# A helical minibinder against an AfsR/SARP family regulator

The starting design is an 84-residue minibinder that lays two helices against its target, an AfsR/SARP family transcriptional regulator from Coprococcus comes. Every structure and effect described here is a computed prediction, untested by experiment.

Target sequence: MSDHLPVLKVRLFGGFSASYGEIPVSFGRNTTTKAMKLLQILLYHGDTGISRDKLLDELYGREELADAANNLRVTAHRLKKIIVDAGLPSHDYINIKKGIYRWDAPMPTEVDAHQFKVLSKDVQTCTDKVKSWHFLRRSV

Starting binder sequence: GRREMLEEWLAAVRIELRGTKEDRRDRKRGIALARRQLAGERPLDPEDRKLFEDMLADFQKKLKEAEEYIEIVKEVIEDVKAEL

Structure prediction before any mutation:
């Protein structure tokens, strides 16, 4: 029995579409334009992510929307639910830590825009080092 | 040598603390937002009420996680300082 999940394939160039395994993914016609734009920005940036300030700029531009940060919080929460309701495995797909919004999926995600870029993967987390150091110092 | 490595580690852990404190602040802002919406004078329709109830629960869980992690990071900072 395989424990690996199918690949989520995403096309950003020439119109947004996605498939999970060989099954097209539909996010529904009631999904807001902001939620879909947020999804595409997160997929474009992949596991590198995007700072909150840059994300606000890309979503709302230079508009001085009084509640832009709160609008983003609501939009992100809606998007998390939209992704699961579209039939993907239950998971917290939007990681928000240290001011960075990051696509965080349990399955491999292939995005056509990434294949255009030279691939470079650096997975570093100070959090893992902190937790390991703390555990070792407290374990006798 | 060892002193320089500990000083570099301490600097990194202090940056980690600052970032996790930002997480705590963000989670608190999300809680405040959800509570304000749920307590508003205009009744929410059922879908919006569920949205903010779920959002509140999620931010509360993440706030607790951030607060617990802040304490761990603070302990690491003190441990490293003690070895310098």
């Amino acid at each position: 029995m395989s424990d690996h999940l199918p690949v989520l394939k995403v096309r950003l160039f020439g119109g947004f579409s996605a498939s999970y395994g060989e099954i097209p993914v539909s996010f529904g016609r009631n999904t807001t334009t902001k939620a879909m734009k947020l999804l595409q920005i997160l997929l474009y940036h992949g596991d590198t992510g995007i700072s909150r300030d840059k994300l606000l700029d890309e979503l709302y531009g230079r508009e001085e929307l009084a509640d832009a940060a709160n609008n983003l919080r609501v939009t992100a929460h809606r998007l998390k639910k939209i992704i699961v309701d579209a039939g993907l495995p239950s998971h917290d797909y939007i990681n928000i830590k240290k001011g960075i919004y990051r696509w965080d999926a349990p399955m491999p995600t292939e995005v056509d825009a990434h294949q255009f870029k030279v691939l470079s993967k650096d997975v570093q987390t100070c959090t893992d080092k902190v937790k390991s150091w703390h555990f070792l110092r407290r374990s006798v | 040598g060892r002193r320089e490595m500990l000083e570099e580690w301490l600097a990194a852990v202090r940056i980690e603390l600052r970032g996790t404190k930002e997480d705590r602040r963000d989670r608190k802002r999300g809680i405040a937002l959800a509570r304000r919406q749920l307590a508003g004078e205009r009744p929410l329709d059922p879908e919006d009420r569920k949205l903010f109830e779920d959002m509140l629960a999620d931010f509360q869980k993440k706030l607790k996680e951030a607060e617990e992690y802040i304490e761990i990071v603070k302990e690491v900072i003190e441990d490293v300082k003690a070895e310098l």

Binder helix 1 presents acidic side chains to a basic surface. Its E16 forms a salt bridge with target K98, its E22 with target R52, and its D26 with target R52 and R73. Binder D23 and R27 hydrogen-bond to the target backbone at K98 and I96, respectively.

On helix 2, binder L51, F52 and M55 cover target R73, V74, H77 and R78, while binder D58 and K62 pair with target K80 and D92. Farther along, binder residues including W9, Y69, V76 and D79 meet the target's C-terminal segment.

## Helix 1, near target N70 and beyond

The first mutant carries R36→W, replacing a binder arginine that only grazes target N70. It is predicted to weaken binding greatly. No reliable bound arrangement emerges, so the tryptophan's contacts are unknown, though its bulky ring may be hard to accommodate at this edge. The starting design remains the parent sequence, the best so far and the basis for the next mutant.

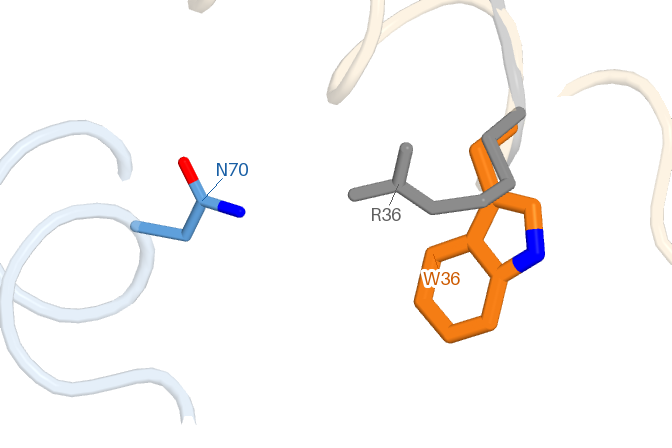
R36→W is overlaid on the parent's pose beside target N70, with the old side chain gray, the new one orange and target residues blue. These views use one predicted model apiece and draw its polar contacts as dashes; the description keeps to bonds found in a majority of the models.

L33→H changes a binder leucine that rests against target N70. The mutation is computed to be strongly favorable, and this mutant becomes the parent sequence. Histidine still lies against N70, and a polar ring plausibly suits that amide better than a hydrocarbon does. Elsewhere, binder D48 loses its salt bridge to target R78, and binder W9 and L51 separate from target V130 and H77, suggesting that those contacts are dispensable.

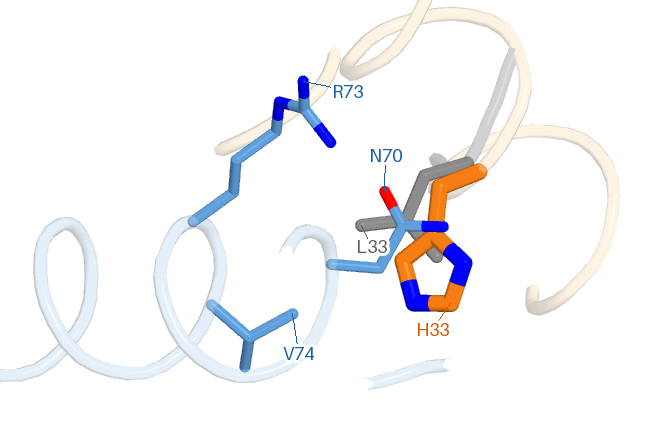
L33→H is shown with target N70, R73 and V74.

I15→E puts a charge in place of a binder isoleucine that has no lasting contact with the target. This is expected to hurt, and it is not kept. The glutamate finds no partner either, although binder W9 and Y69 gain packing against the target's C-terminal segment. The contacts do not explain the loss; perhaps isoleucine supports the binder's own fold.

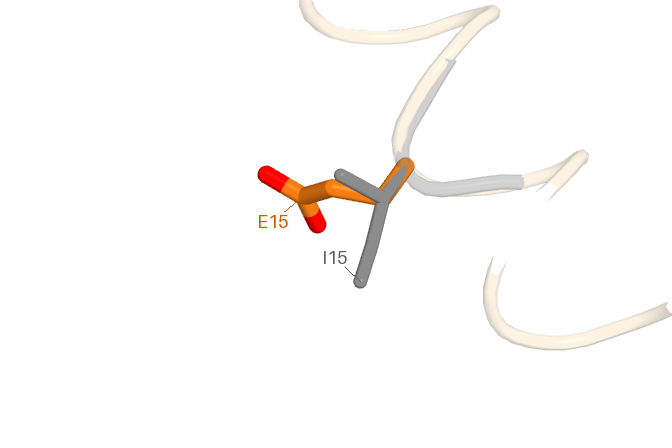
I15→E is shown with no target residue close enough to draw.

## Helix 2 along target R73 to K80

F52→H replaces the binder phenylalanine that sits on target V74. The mutant is a poorer predicted binder, so phenylalanine stays. Histidine only brushes V74, and binder R29 stops packing against target R73, while binder W9, L51 and Y69 gain contacts. A smaller, more polar ring is probably a worse neighbor for the nonpolar valine.

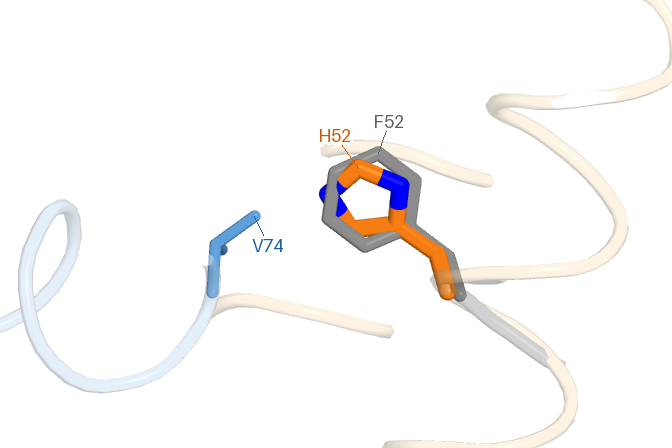
F52→H is shown beside target V74.

F59→Y adds a hydroxyl to the binder ring lying against target R73. The mutation is predicted to be harmless but brings no clear gain, and the parent sequence stands. Tyrosine keeps the same contact, which suggests that the ring matters more than the hydroxyl.

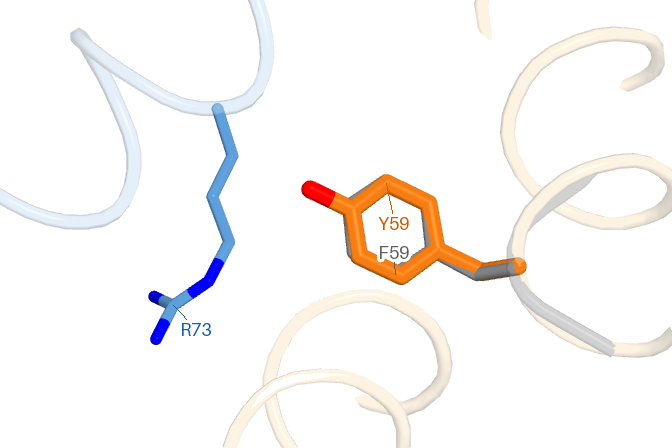
F59→Y is shown beside target R73.

D58→F replaces a binder aspartate that pairs with target K80 but also sits near the like-charged target D92. It is computed to be strongly unfavorable and is dropped. The phenylalanine settles against target H77, the bridge to K80 disappears, and binder M55 loses its backbone hydrogen bond to H77. Binder R29 also leaves target R73, while binder D48 and L51 regain earlier contacts. The lost polar interactions seem to outweigh both the new packing and the relief of repulsion.

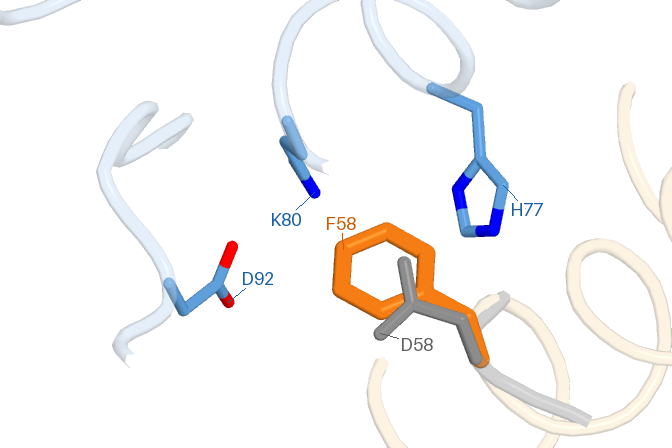
D58→F is shown with target H77, K80 and D92.

The next mutant combines I15→E and F59→Y, at one binder position without a target partner and another touching target R73. The pair is predicted to weaken binding and is set aside. E15 again contacts nothing on the target, Y59 stays on R73, and binder W9 and Y69 gain the packing seen with I15→E alone. Given the single mutants, the glutamate is the likely cause.

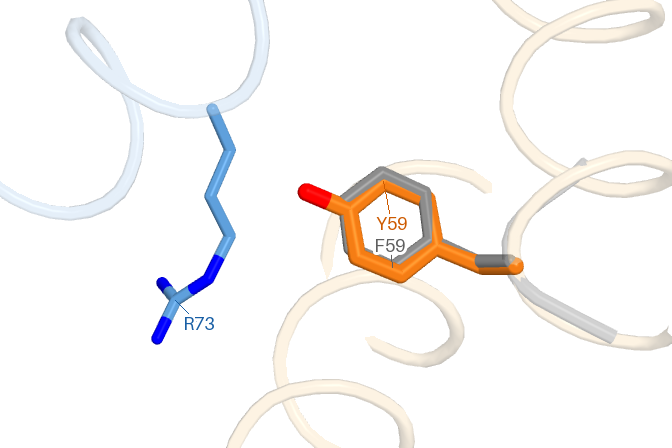
The F59→Y mutation of this pair is shown with target R73.

## The periphery of the interface

I15→E now comes with D79→Y; in the current parent sequence, neither binder residue consistently touches the target. Together they are computed to be neutral, and neither is kept. E15 remains unpartnered, but Y79 lies against target W133 and R137. Since I15→E alone is unfavorable, this aromatic packing may be offsetting its cost.

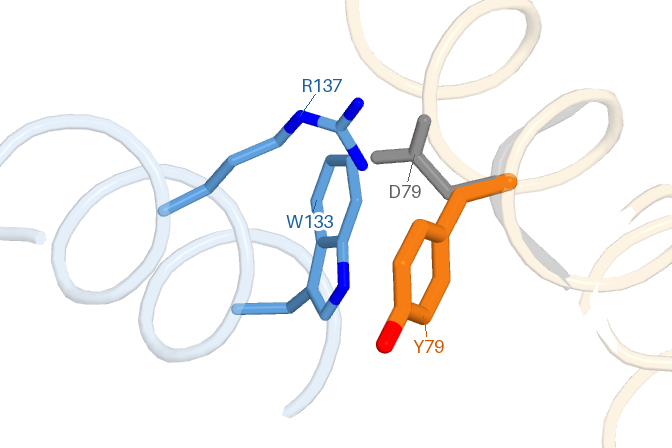
D79→Y is shown with target W133 and R137.

R2→L and K50→E replace two basic binder residues, neither in regular contact with the target. The result is a much poorer predicted binder, and the parent sequence is unchanged. The new side chains make no lasting contacts either, while binder W9 and Y69 again gain packing on the target's C-terminal segment. Altered charge or helix stability could be responsible, but the contacts offer no explanation and cannot single out either mutation.

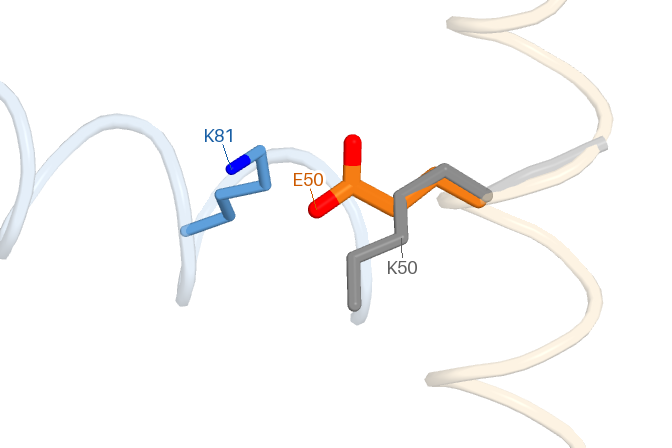
K50→E is shown with target K81.

R42→N alters a binder loop residue with no stable target partner. It is expected neither to help nor to hurt, and is not carried forward. The asparagine also stays off the target, so this position seems to contribute little to recognition.

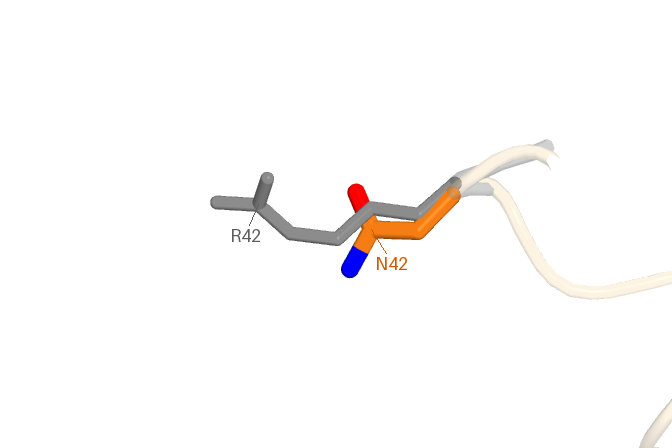
R42→N is shown with no target residue within drawing range.

## Both helices around target R52, R73 and K98

D26→E lengthens the binder acid that rests on target R52 and forms salt bridges with target R52 and R73. The mutation is predicted to be harmful, so aspartate stays. Glutamate preserves those interactions, but binder R29 loses its packing on R73 and binder M55 its hydrogen bond to target H77, even as binder L51 regains contact with H77. The extra methylene probably nudges neighboring residues out of position, so length can matter even when charge is conserved.

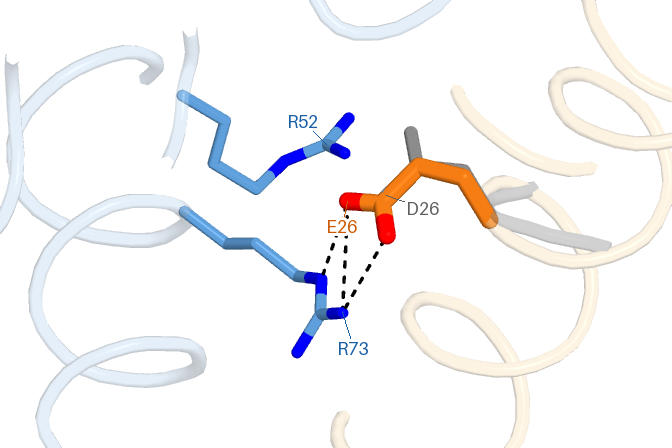
D26→E is shown with target R52 and R73.

F59→Y is next paired with V76→K. In the parent sequence, binder F59 touches target R73, while binder V76 no longer has a consistent partner. The pair is predicted to strengthen binding, and this mutant becomes the parent sequence. Y59 keeps the R73 contact, and K76 makes no lasting contact with the target. Because F59→Y alone is neutral, the gain probably comes from the lysine or from the combination. The contacts do not show why, though lysine may suit an exposed helix surface better than valine.

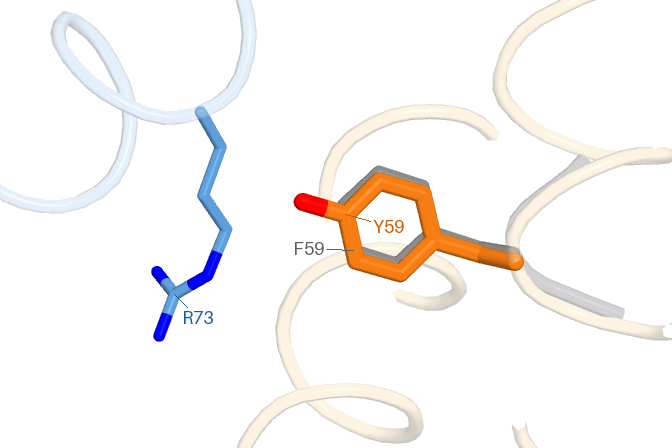
F59→Y, from the mutant that also carries V76→K, is shown beside target R73.

D23→F and D26→A change two acids on binder helix 1. D23 lies against target K97 and hydrogen-bonds to the backbone of target K98, while D26 bridges target R52 and R73. The combination is expected to hurt severely and is discarded. The binder can no longer be placed on the target with confidence. Removing both carboxylates likely leaves this basic patch short of partners, although each mutation's share is unknown.

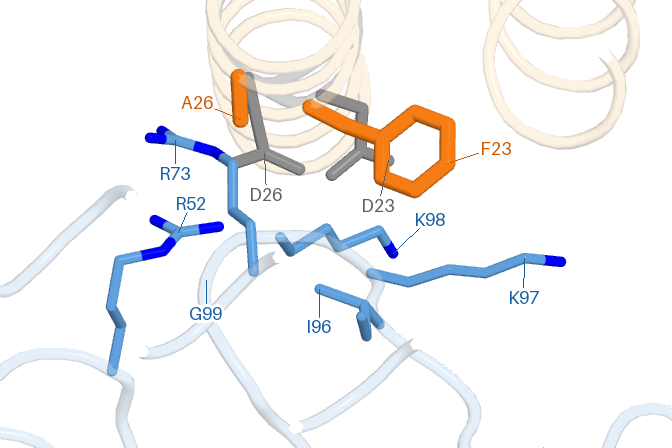
D23→F and D26→A are overlaid on the parent's pose with target R52, R73, I96, K97, K98 and G99.

L51→V and M55→Q alter binder helix 2, where L51 leans on target R78 and M55 spans target R73, V74 and H77. They are computed to be highly unfavorable and are not retained. Valine still reaches R78 and glutamine still touches V74 and H77, but position 55 loses R73 and its backbone hydrogen bond to H77. Binder R29 also loses its packing on R73, while binder E16 gains packing on target K98. Valine's low helix propensity, glutamine's polarity or both could be to blame.

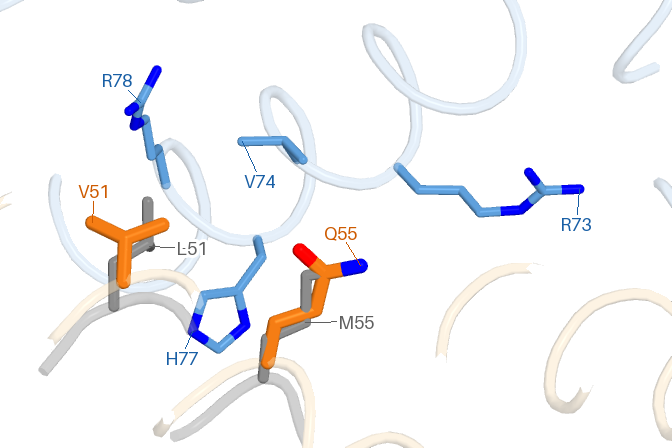
L51→V and M55→Q are shown with target R73, V74, H77 and R78.

R27→K and Y59→W replace the binder arginine that hydrogen-bonds to the backbone of target I96 and the binder ring on target R73. This mutant is a poorer predicted binder, so the parent sequence holds. Lysine scarcely reaches I96, while tryptophan stays on R73. Binder D58 loses its bridge to target K80, and binder D26 and R29 lose packing. The missing hydrogen bond or the larger ring may be responsible, but neither mutation is tried alone.

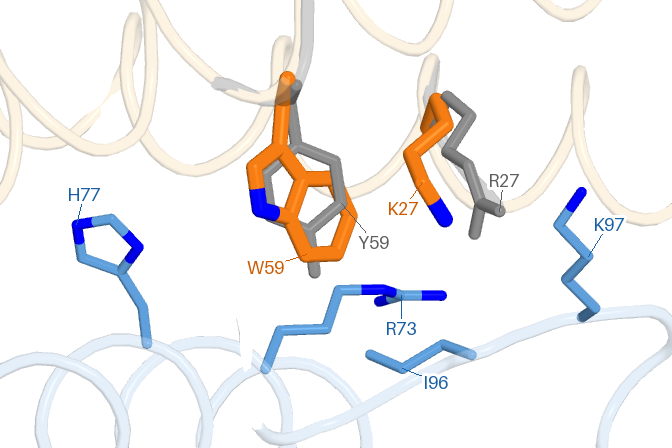
R27→K and Y59→W are shown with target R73, H77, I96 and K97.

E16→K and E22→R reverse the charges of the binder residues paired with target K98 and R52. They are predicted to weaken binding sharply and are rejected. No dependable model of the complex results. Repulsion in place of attraction is the likely reason, though the effect cannot be divided between the two sites.

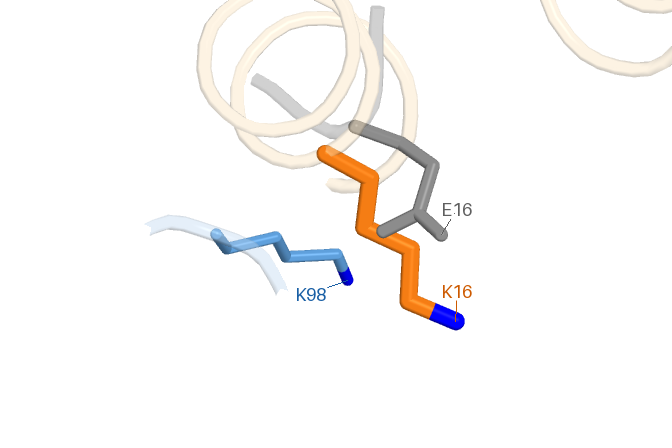
E16→K is overlaid on the parent's pose beside target K98.

F52→Y returns to the binder phenylalanine on target V74. Predicted binding is essentially unchanged, and the parent sequence keeps phenylalanine. Tyrosine makes only glancing contact with V74, as histidine does, so looser packing alone cannot explain the histidine result. Retaining a large, mostly nonpolar ring may be what counts.

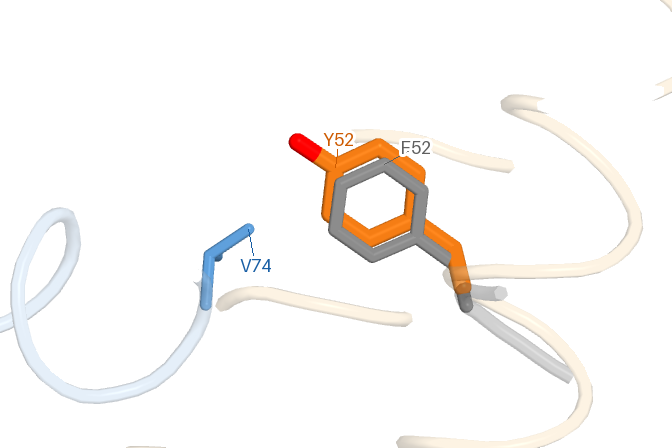
F52→Y is shown beside target V74.

D23→G and R29→I replace the binder aspartate that engages target K97 and K98 and the binder arginine lying against the like-charged target R73. The pair is predicted to be very harmful and is not adopted. Isoleucine keeps the R73 packing without the repulsion, but glycine holds no target contact. Binder R27 loses its hydrogen bond to target I96, binder D26 its packing on target R52, and binder D58 its bridge to target K80. Glycine may both remove an anchor and loosen the helix, although the isoleucine could also contribute.

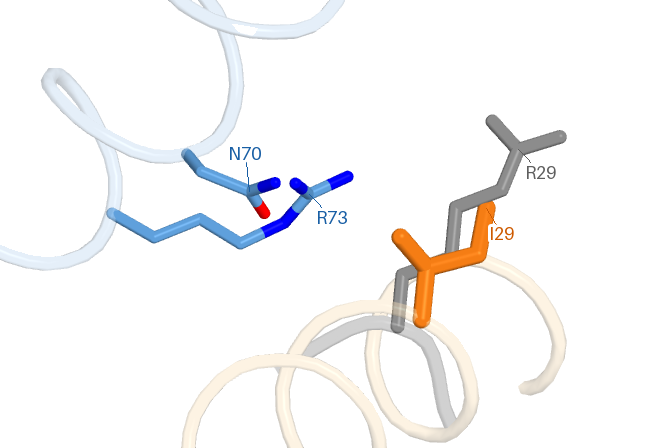
R29→I is shown with target N70 and R73.

## The interface as a whole

The best design overall carries L33→H, F59→Y and V76→K. It is a far better predicted binder than the starting design, and its interface is modelled with confidence.

Final binder sequence: GRREMLEEWLAAVRIELRGTKEDRRDRKRGIAHARRQLAGERPLDPEDRKLFEDMLADYQKKLKEAEEYIEIVKEKIEDVKAEL

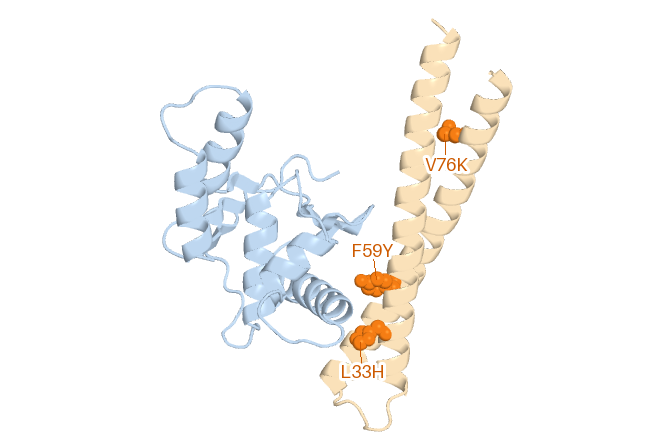
The final complex is shown with the target pale blue, the binder pale orange, and the side chains changed from the start as orange spheres.

The predictions favor a binder that meets target R52, R73 and K98 with acids on helix 1: glutamates at 16 and 22, aspartate at 23, and aspartate in preference to glutamate at 26. Binder D23 and R27 add hydrogen bonds to the target backbone, though the evidence for positions 16, 22, 23 and 27 comes only from paired mutations. The clearest single gain is histidine at binder position 33, against target N70.

On binder helix 2, the predictions favor keeping L51 and M55 over the target helix from R73 to R78, with phenylalanine or tyrosine at binder positions 52 and 59. Binder D58 is best left paired with target K80, alongside binder K62 with target D92. Lysine at binder position 76 is favored in the company of Y59, despite having no target partner.

They disfavor stripping or reversing the binder's interface acids, trading its L51 and M55 for shorter or more polar residues, and placing tryptophan at 36, histidine at 52 or glutamate at 15. Extra packing on the target's C-terminal segment is no reliable sign of better predicted binding, and the final interface does without it. Finally, positions that do not touch the target still need care, as the large predicted cost of changing binder R2 and K50 together shows.